# Side-chain edits at the interface of a minibinder with FdtC

The target was FdtC from a Verrucomicrobiota bacterium, in a sequence that may represent a single domain of the protein.

Target sequence: MTPDFTAEDQARWFARLASMRDYLIWGLMCDAVPVGAMGLKHVTQMQAEYWGYLGDRQYWGLGLGQEMVRFGLTQARKLGLAELYLKVHQDNTRAIRLYTKAGFRPTAQLGAVLEMRRPVADSHE

Starting binder sequence: NPPDINFVVNVEVIAEDPVTVDVVKDSKTSVSVIYKFPDVIVTITFLVKDGEIEVGLEGEPTGDVNSTIVVEIRIRPEGDKLVIDITLTRVKKN

This is the structural model for those sequences.
């Protein structure tokens, strides 16, 4: 009844897995508490997607998010990338302000999700 | 019906205290790496969903925890395998 559909679905899953790009993830835990994590995913020769995980917001002091973005840009530069992008929900105004201050600009939107981009180059020196 | 993902997990631990490391296949698309230190259990979970990888990091204290843990992870496809390289560095405070 649906055997070809199942085999085709499995082939699509394997093809998507084989086309995955490298994921690079850095995490920090203090005294059993995850303080934060960040990473680069879908890494190509030219670009990567930045992401950041913030643990308990009450422990994130002023400027911690900026330091994570700066660390990500440093890693991107070491990899020779030209651009970082990220996806952020439009209602996350705090994150959007953080990324805007870090030099990201909106470049696209799909539904409620904004895509923001910036060059990796040291334009913020 | 998700495929049964072939996870290959390579673990390096840099720590002074003894640790037991277990790799547990949670489902066809999820694997967990469990580090049991004398004072904390650290779990790193990997979930593959729609061509994306979600990574979780959790800690459960089992004593007085006085350490910093840095985790570095690289995940890459290799043929029909998803290779996960993890370096966990634990440094006691003081």
């Amino acid at each position: 009844m649906t055997p070809d559909f199942t085999a085709e679905d499995q082939a699509r899953w394997f093809a998507r897995l084989a086309s995955m790009r490298d994921y690079l993830i850095w995490g920090l835990m203090c005294d059993a508490v995850p303080v934060g994590a960040m990473g680069l995913k879908h890494v190509t020769q030219m670009q990567a997607e930045y992401w950041g995980y913030l643990g308990d917001r009450q422990y994130w002091g002023l400027g911690l998010g900026q330091e994570m973005v700066r660390f990500g840009l440093t890693q991107a530069r070491k990899l020779g990338l030209a651009e970082l992008y990220l996806k952020v929900h439009q209602d996350n105004t705090r994150a959007i302000r953080l990324y805007t201050k870090a030099g990201f600009r909106p470049t696209a939107q799909l539904g409620a999700v904004l895509e923001m981009r910036r060059p990796v180059a040291d334009s913020h020196e | 019906n998700p495929p049964d993902i072939n996870f290959v997990v390579n673990v390096e631990v840099i720590a002074e205290d003894p640790v037991t490391v277990d790799v547990v296949k949670d489902s066809k698309t999820s694997v967990s790496v469990i580090y049991k230190f004398p004072d904390v259990i650290v779990t790193i979970t990997f979930l593959v969903k729609d061509g994306e990888i979600e990574v979780g990091l959790e800690g459960e204290p089992t004593g007085d925890v006085n350490s910093t843990i840095v985790v570095e992870i690289r995940i890459r496809p290799e043929g029909d395998k998803l290779v996960i390289d993890i370096t966990l560095t634990r440094v006691k405070k003081n």

All structures were predicted, and every verdict on binding was computed from their interfaces rather than measured.

## Contacts around the target's M20

The first round applied P77L to the starting design, which served as the reference until a variant surpassed it. The edit was predicted to make the binder bind the target worse. In the sixth strand of the binder, P77 had rested against M20, a loop residue of the target, whereas the leucine variant could not be placed on the target with confidence. Since leucine is also hydrophobic, the loss may reflect the compact shape of proline or the restraint its ring imposes on the backbone. P77 was retained.

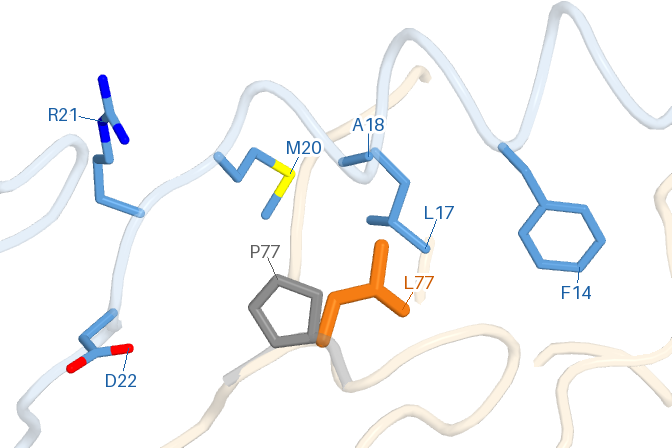
The binder edit P77L near the target's A18, M20 and R21, with the old side chain in gray, the new one in orange and target residues in blue. Here and below, any dashes link polar atoms that lie close in one sampled model; the description keeps to bonds found in a majority of the models.

In the second round, G51A was neutral for predicted binding. The glycine, in a binder loop, had only grazed the target's R16, M20 and Y23. Alanine brought a methyl group against R16 in the target helix, and elsewhere the binder's I5 came to lie against the target's F14. These small additions were apparently too little to matter, and the reference was unchanged.

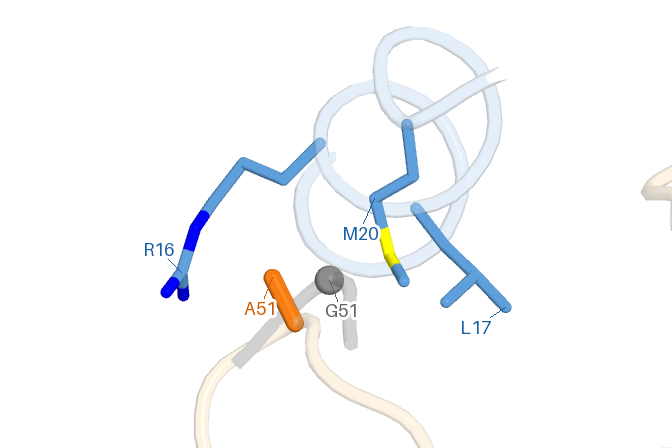
G51A beside the target's R16, L17 and M20.

## The paired strands and the helix beside them

The third round introduced V71Y, which likely made a tighter binder than the reference. Position 71 lies in the sixth strand, which pairs with the target's strand through backbone hydrogen bonds, and valine had contributed only such a bond, to the target's G27. Tyrosine preserved it and also laid its side chain against the target's G27 and L28. Because glycine has no side chain, it leaves room on the face of a sheet that an aromatic ring from the adjacent strand can cover, which is a plausible source of the gain. This variant became the reference.

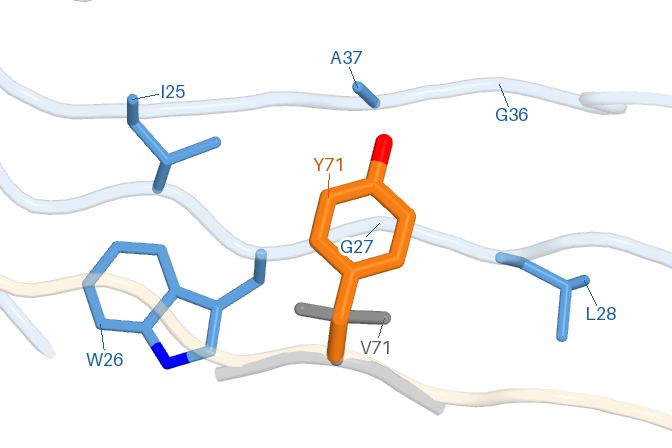
V71Y with the target's G27, L28 and neighbouring strand residues.

The fourth round combined I53L, Y71V and D80N, and the resulting binder was predicted to bind far worse. In the fifth strand, I53 had packed against the target's M20 and Y23, while leucine merely brushed M20. Valine at 71 kept the backbone bond but gave up the side-chain packing on G27 and L28. In a binder loop, N80 settled against the target's F14, which the aspartate had hardly reached. The lost packing probably outweighed this gain, although the cost could not be divided among the edits. None was kept.

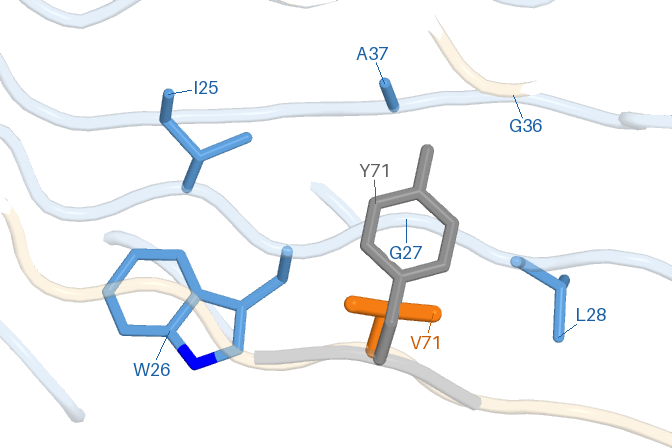
Y71V, one of the round's three edits, opposite the target's G27 and L28.

Applied to the reference in the fifth round, G51Y favored binding in the prediction. Where glycine had made only glancing contact with the target's R16, tyrosine packed against both W13 and R16 and formed a hydrogen bond to W13. A tyrosine ring can lie along an indole or an arginine side chain while its hydroxyl remains free for a polar partner. In this setting, its reach to W13 may explain why it helped where alanine had not. Y51 was carried forward alongside Y71.

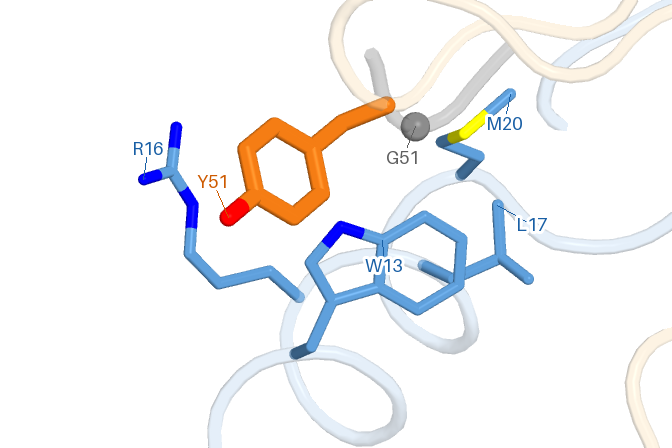
G51Y next to the target's W13, R16 and L17.

The sixth round tested Y71V alone, and it likely left the binder looser than the reference. The backbone bond to the target's G27 survived, but the packing on G27 and L28 disappeared, and a new contact between the binder's I73 and the target's I25 did not compensate. Mirroring the third round, this result supported the inference that the ring added something beyond strand pairing. Y71 remained in place.

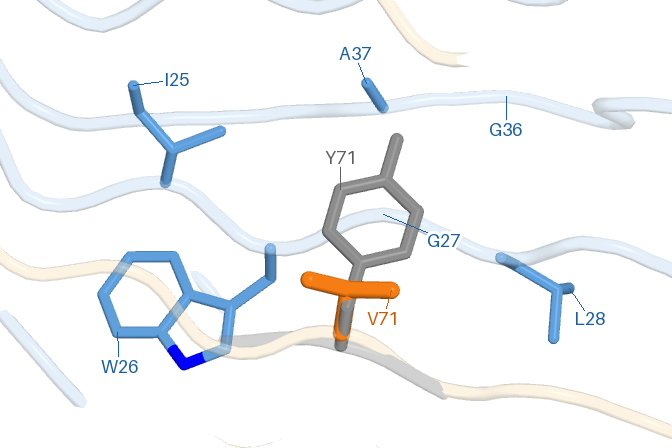
Y71V across from the target's W26, G27 and L28.

## The binder's termini and loops, and position 53

In the seventh round, P3F made no appreciable difference to how well the binder was predicted to bind. P3, in the N-terminal loop, had lain against the target's F5, W13 and F14, and phenylalanine contacted Q10 and W13 instead. The larger residue seemed to exchange one set of contacts for another of similar value, and it was not adopted.

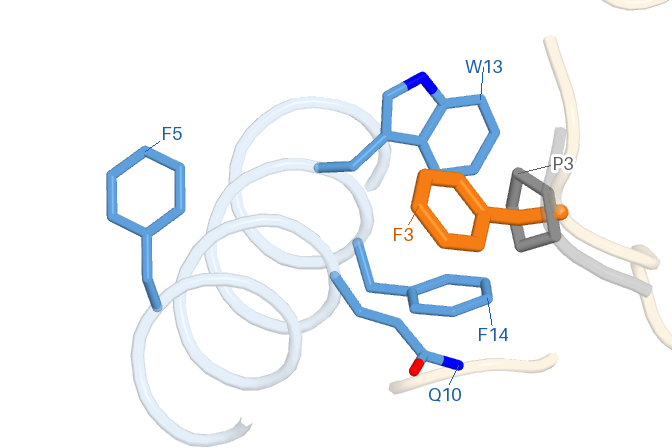
P3F among the target's F5, Q10, W13 and F14.

The eighth round's edit, D17E, was computed to be binding-neutral. Neither acidic residue made a persistent contact with the target from this binder loop. Lengthening the side chain while preserving its charge would be expected to do little at such a position, and the reference kept D17.

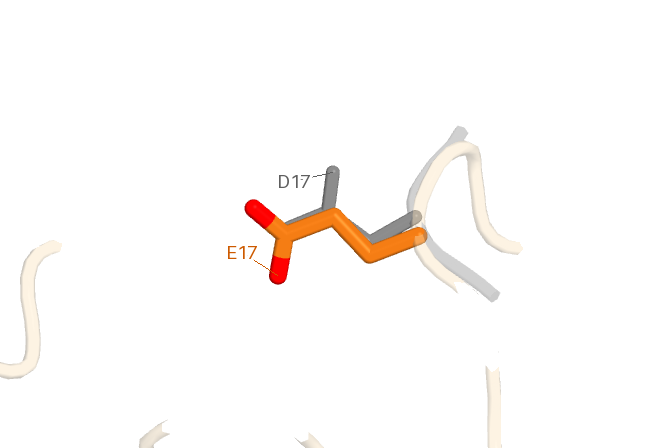
D17E in the binder, with no target residue near enough to be drawn.

K93H, in the ninth round, likely made the binder neither tighter nor looser. Near the binder's C-terminus, K93 had formed a salt bridge with D31 in a target loop, whereas histidine had no lasting partner on the target. The bridge therefore appeared dispensable, as ion pairs often are when water competes for both charges. The reference again stayed as it was.

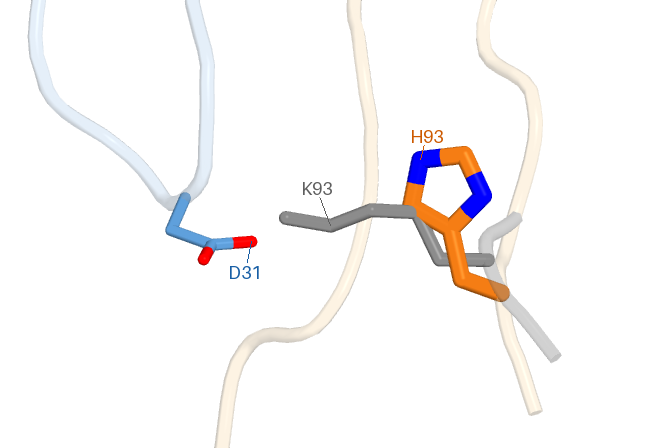
K93H and the target's D31.

The tenth round brought together N1L, I53Y and K93H, which were predicted to make the binder bind better. Residue 1 remained marginal, shifting from a light touch on the target's F5 to one on W13, and H93 again gave up the salt bridge. Y53 preserved the packing of isoleucine on the target's M20 and Y23 and added a hydrogen bond to the backbone of R21. Elsewhere, the binder's P77 gained contact with M20, while its I5 lost packing on W13 and its Y51 lost the hydrogen bond to that residue.

Since K93H had been neutral alone and residue 1 scarcely met the target, I53Y was the most plausible contributor, pairing hydrophobic cover with a polar anchor. It was not separated from the other edits, however, so this remained an inference. All three entered the new reference.

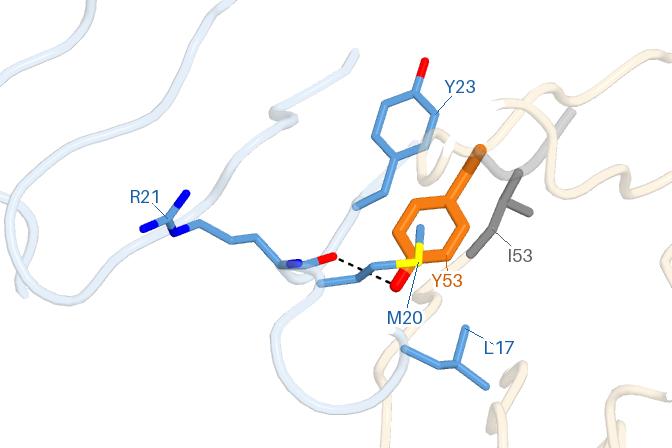
I53Y, one of the round's three edits, with the target's M20, R21 and Y23.

The eleventh round returned to P3F, which on this reference disfavored predicted binding. Proline had contacted only the target's W13, whereas phenylalanine reached F5, Q10, W13 and F14, and the binder's L1, P2 and I5 also gained packing in that region. At the same time, Y53 lost its hydrogen bond to R21, and both Y53 and P77 drew away from M20. The N-terminus thus appeared to gain at the expense of more valuable contacts. The bond to R21 had not been there to lose in the seventh round, which may account for the different outcomes. P3 was kept.

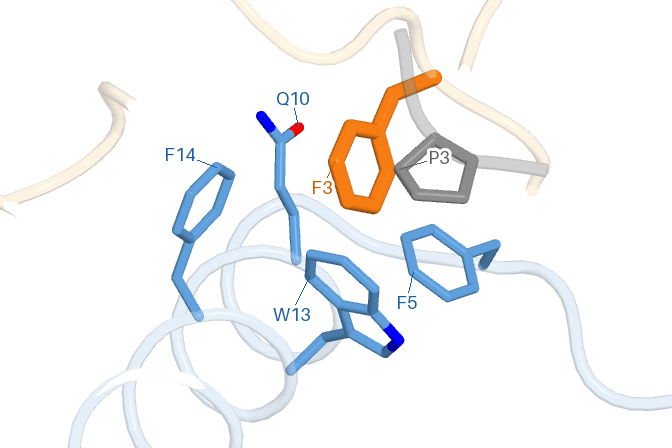
P3F near the target's F5, Q10, W13 and F14, with the old binder superimposed on the new pose.

## The sixth strand

In the twelfth round, P77Q likely produced a much looser binder than the reference. P77 had been seated against the target's A18 and M20, where the helix gives way to a loop, and with glutamine no reliable binding mode emerged. A hydrophobic replacement and a polar one had now both had this effect, suggesting that the position depended on the geometry of proline itself. The edit was discarded.

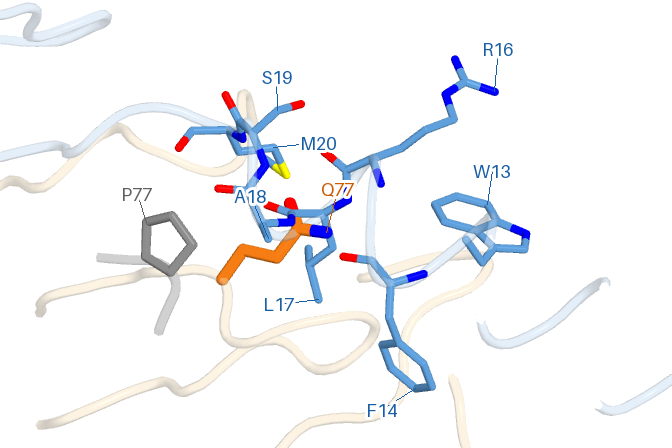
P77Q near the target's L17, A18 and M20, with the variant superimposed on the earlier design's pose.

The thirteenth round introduced E72I, and the binder was predicted to bind far worse. Glutamate and isoleucine both packed against the target's W26. Farther away, the binder's I5 and V48 gained packing on W13 and Y51 recovered its hydrogen bond there, while V40 lost contact with the target's A32 and P77 with M20. These shifts hinted at a change in seating but did not clearly explain so large a loss. E72 was retained, and the round showed that a more hydrophobic side chain need not be a better partner for tryptophan.

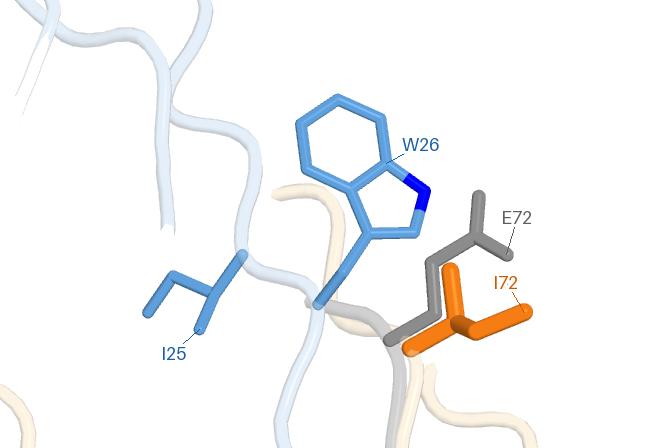
E72I beside the target's I25 and W26.

I75Y, applied in the fourteenth round, strongly disfavored binding in the model. Like isoleucine, tyrosine formed a backbone hydrogen bond with the target's Y23 and packed against it, and it additionally reached I25. Yet the binder's Y53 lost its bond to R21, Y71 lost contact with L28, and P77 separated from M20. The ring may have been too bulky for a site already well filled, displacing contacts on either side. The reference kept I75.

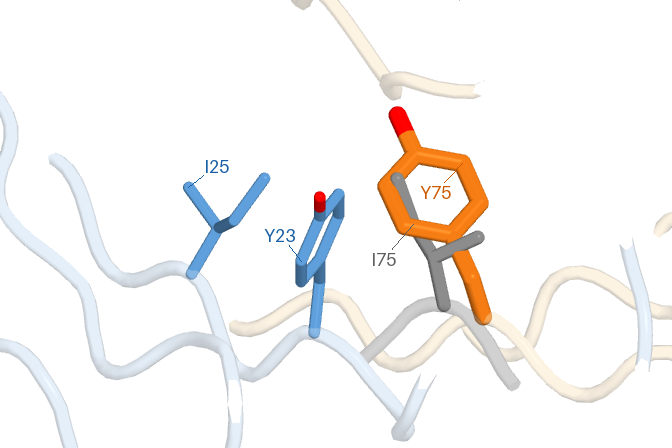
I75Y against the target's Y23 and I25.

## The fifth strand and the loop preceding it

In the fifteenth round, Y53E likely loosened binding greatly relative to the reference. Tyrosine had covered the target's M20 and Y23 and bonded to the backbone of R21, but the glutamate variant yielded no trustworthy complex. A carboxylate is costly to bury against methionine and an aromatic ring, and it cannot donate a hydrogen bond as a hydroxyl can. The position appeared to require a substantial nonpolar surface, so Y53 stayed.

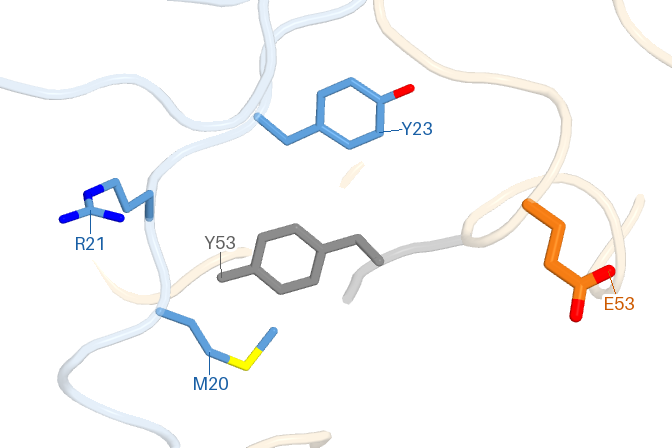
Y53E near the target's M20, R21 and Y23, with the variant superimposed on the earlier design's pose.

The sixteenth round's edit, L57W, left the binder predicted to bind no differently. Leucine had packed against the target's M29 and P34, and tryptophan extended this to the target's I25, A37 and W51. Meanwhile the binder's I69 lost contact with M29, and Y71 with L28. The indole seemed to gain about as much as it took from its neighbours, and L57 was kept.

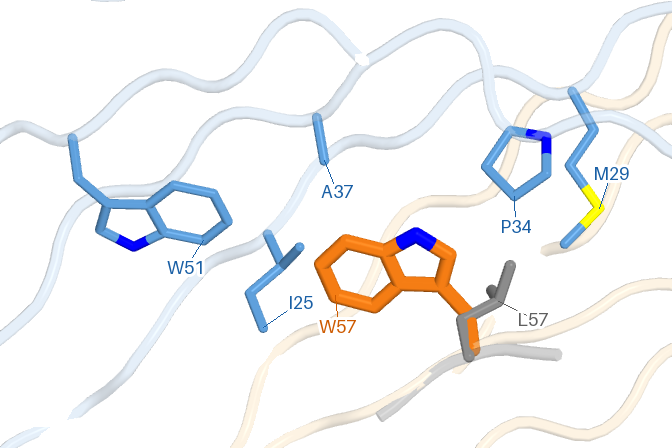
L57W among the target's I25, M29, P34, A37 and W51.

In the seventeenth round, Y51G was neutral for predicted binding. Removing the binder's tyrosine abolished its packing on the target's W13 and R16, leaving a glycine that only grazed M20, and P77 lost contact with A18. The benefit seen in the fifth round was therefore dependent on context. It may have rested on the hydrogen bond to W13, absent from the reference since the tenth round, or later edits may have made it redundant. The reference retained Y51.

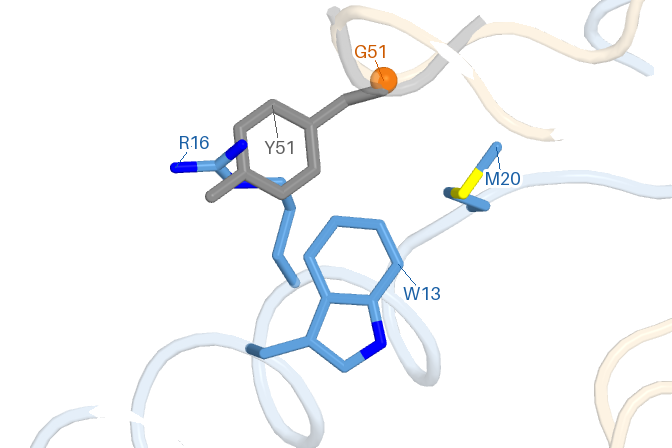
Y51G with the target's W13, R16 and M20.

## The interface as a whole

The best design overall was that of the tenth round, carrying N1L, G51Y, I53Y, V71Y and K93H. Its interface was modelled with confidence, and it was predicted to bind far better than the starting design.

Final binder sequence: LPPDINFVVNVEVIAEDPVTVDVVKDSKTSVSVIYKFPDVIVTITFLVKDYEYEVGLEGEPTGDVNSTIVYEIRIRPEGDKLVIDITLTRVKHN

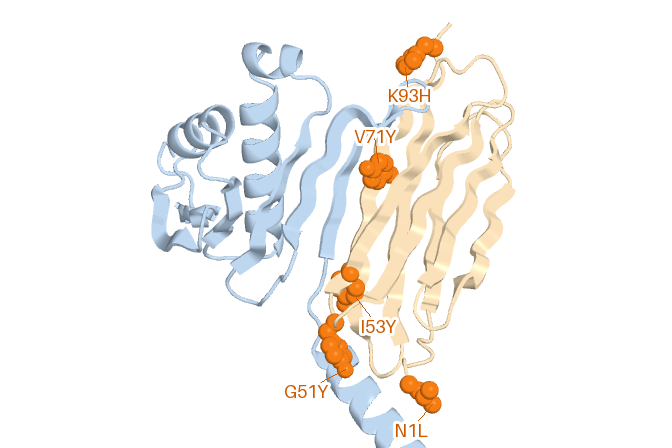
The complete final complex, with the target in pale blue, the binder in pale orange and side chains that differ from the start as orange spheres.

The predictions favored a binder that extended the target's sheet, with S67, I69, Y71, I73 and I75 pairing through their backbones with the target's D31, M29, G27, I25 and Y23. Along this strand they preferred an aromatic ring at 71 over the target's G27 and L28, glutamate rather than isoleucine at 72, and isoleucine rather than tyrosine at 75. Around the target's M20, they favored proline at 77 and, at 53, a side chain offering broad nonpolar contact, with tyrosine also able to bond to the backbone of R21.

Tyrosine at binder position 51 helped in only one setting, while the edits at 17, 57 and 93 made little predicted difference. The changes to avoid, by these predictions, were replacing P77, placing a negative charge at 53, shrinking Y71 to valine, and adding bulk at 3 or 75 that won local contacts at the cost of those with the target's M20 and R21.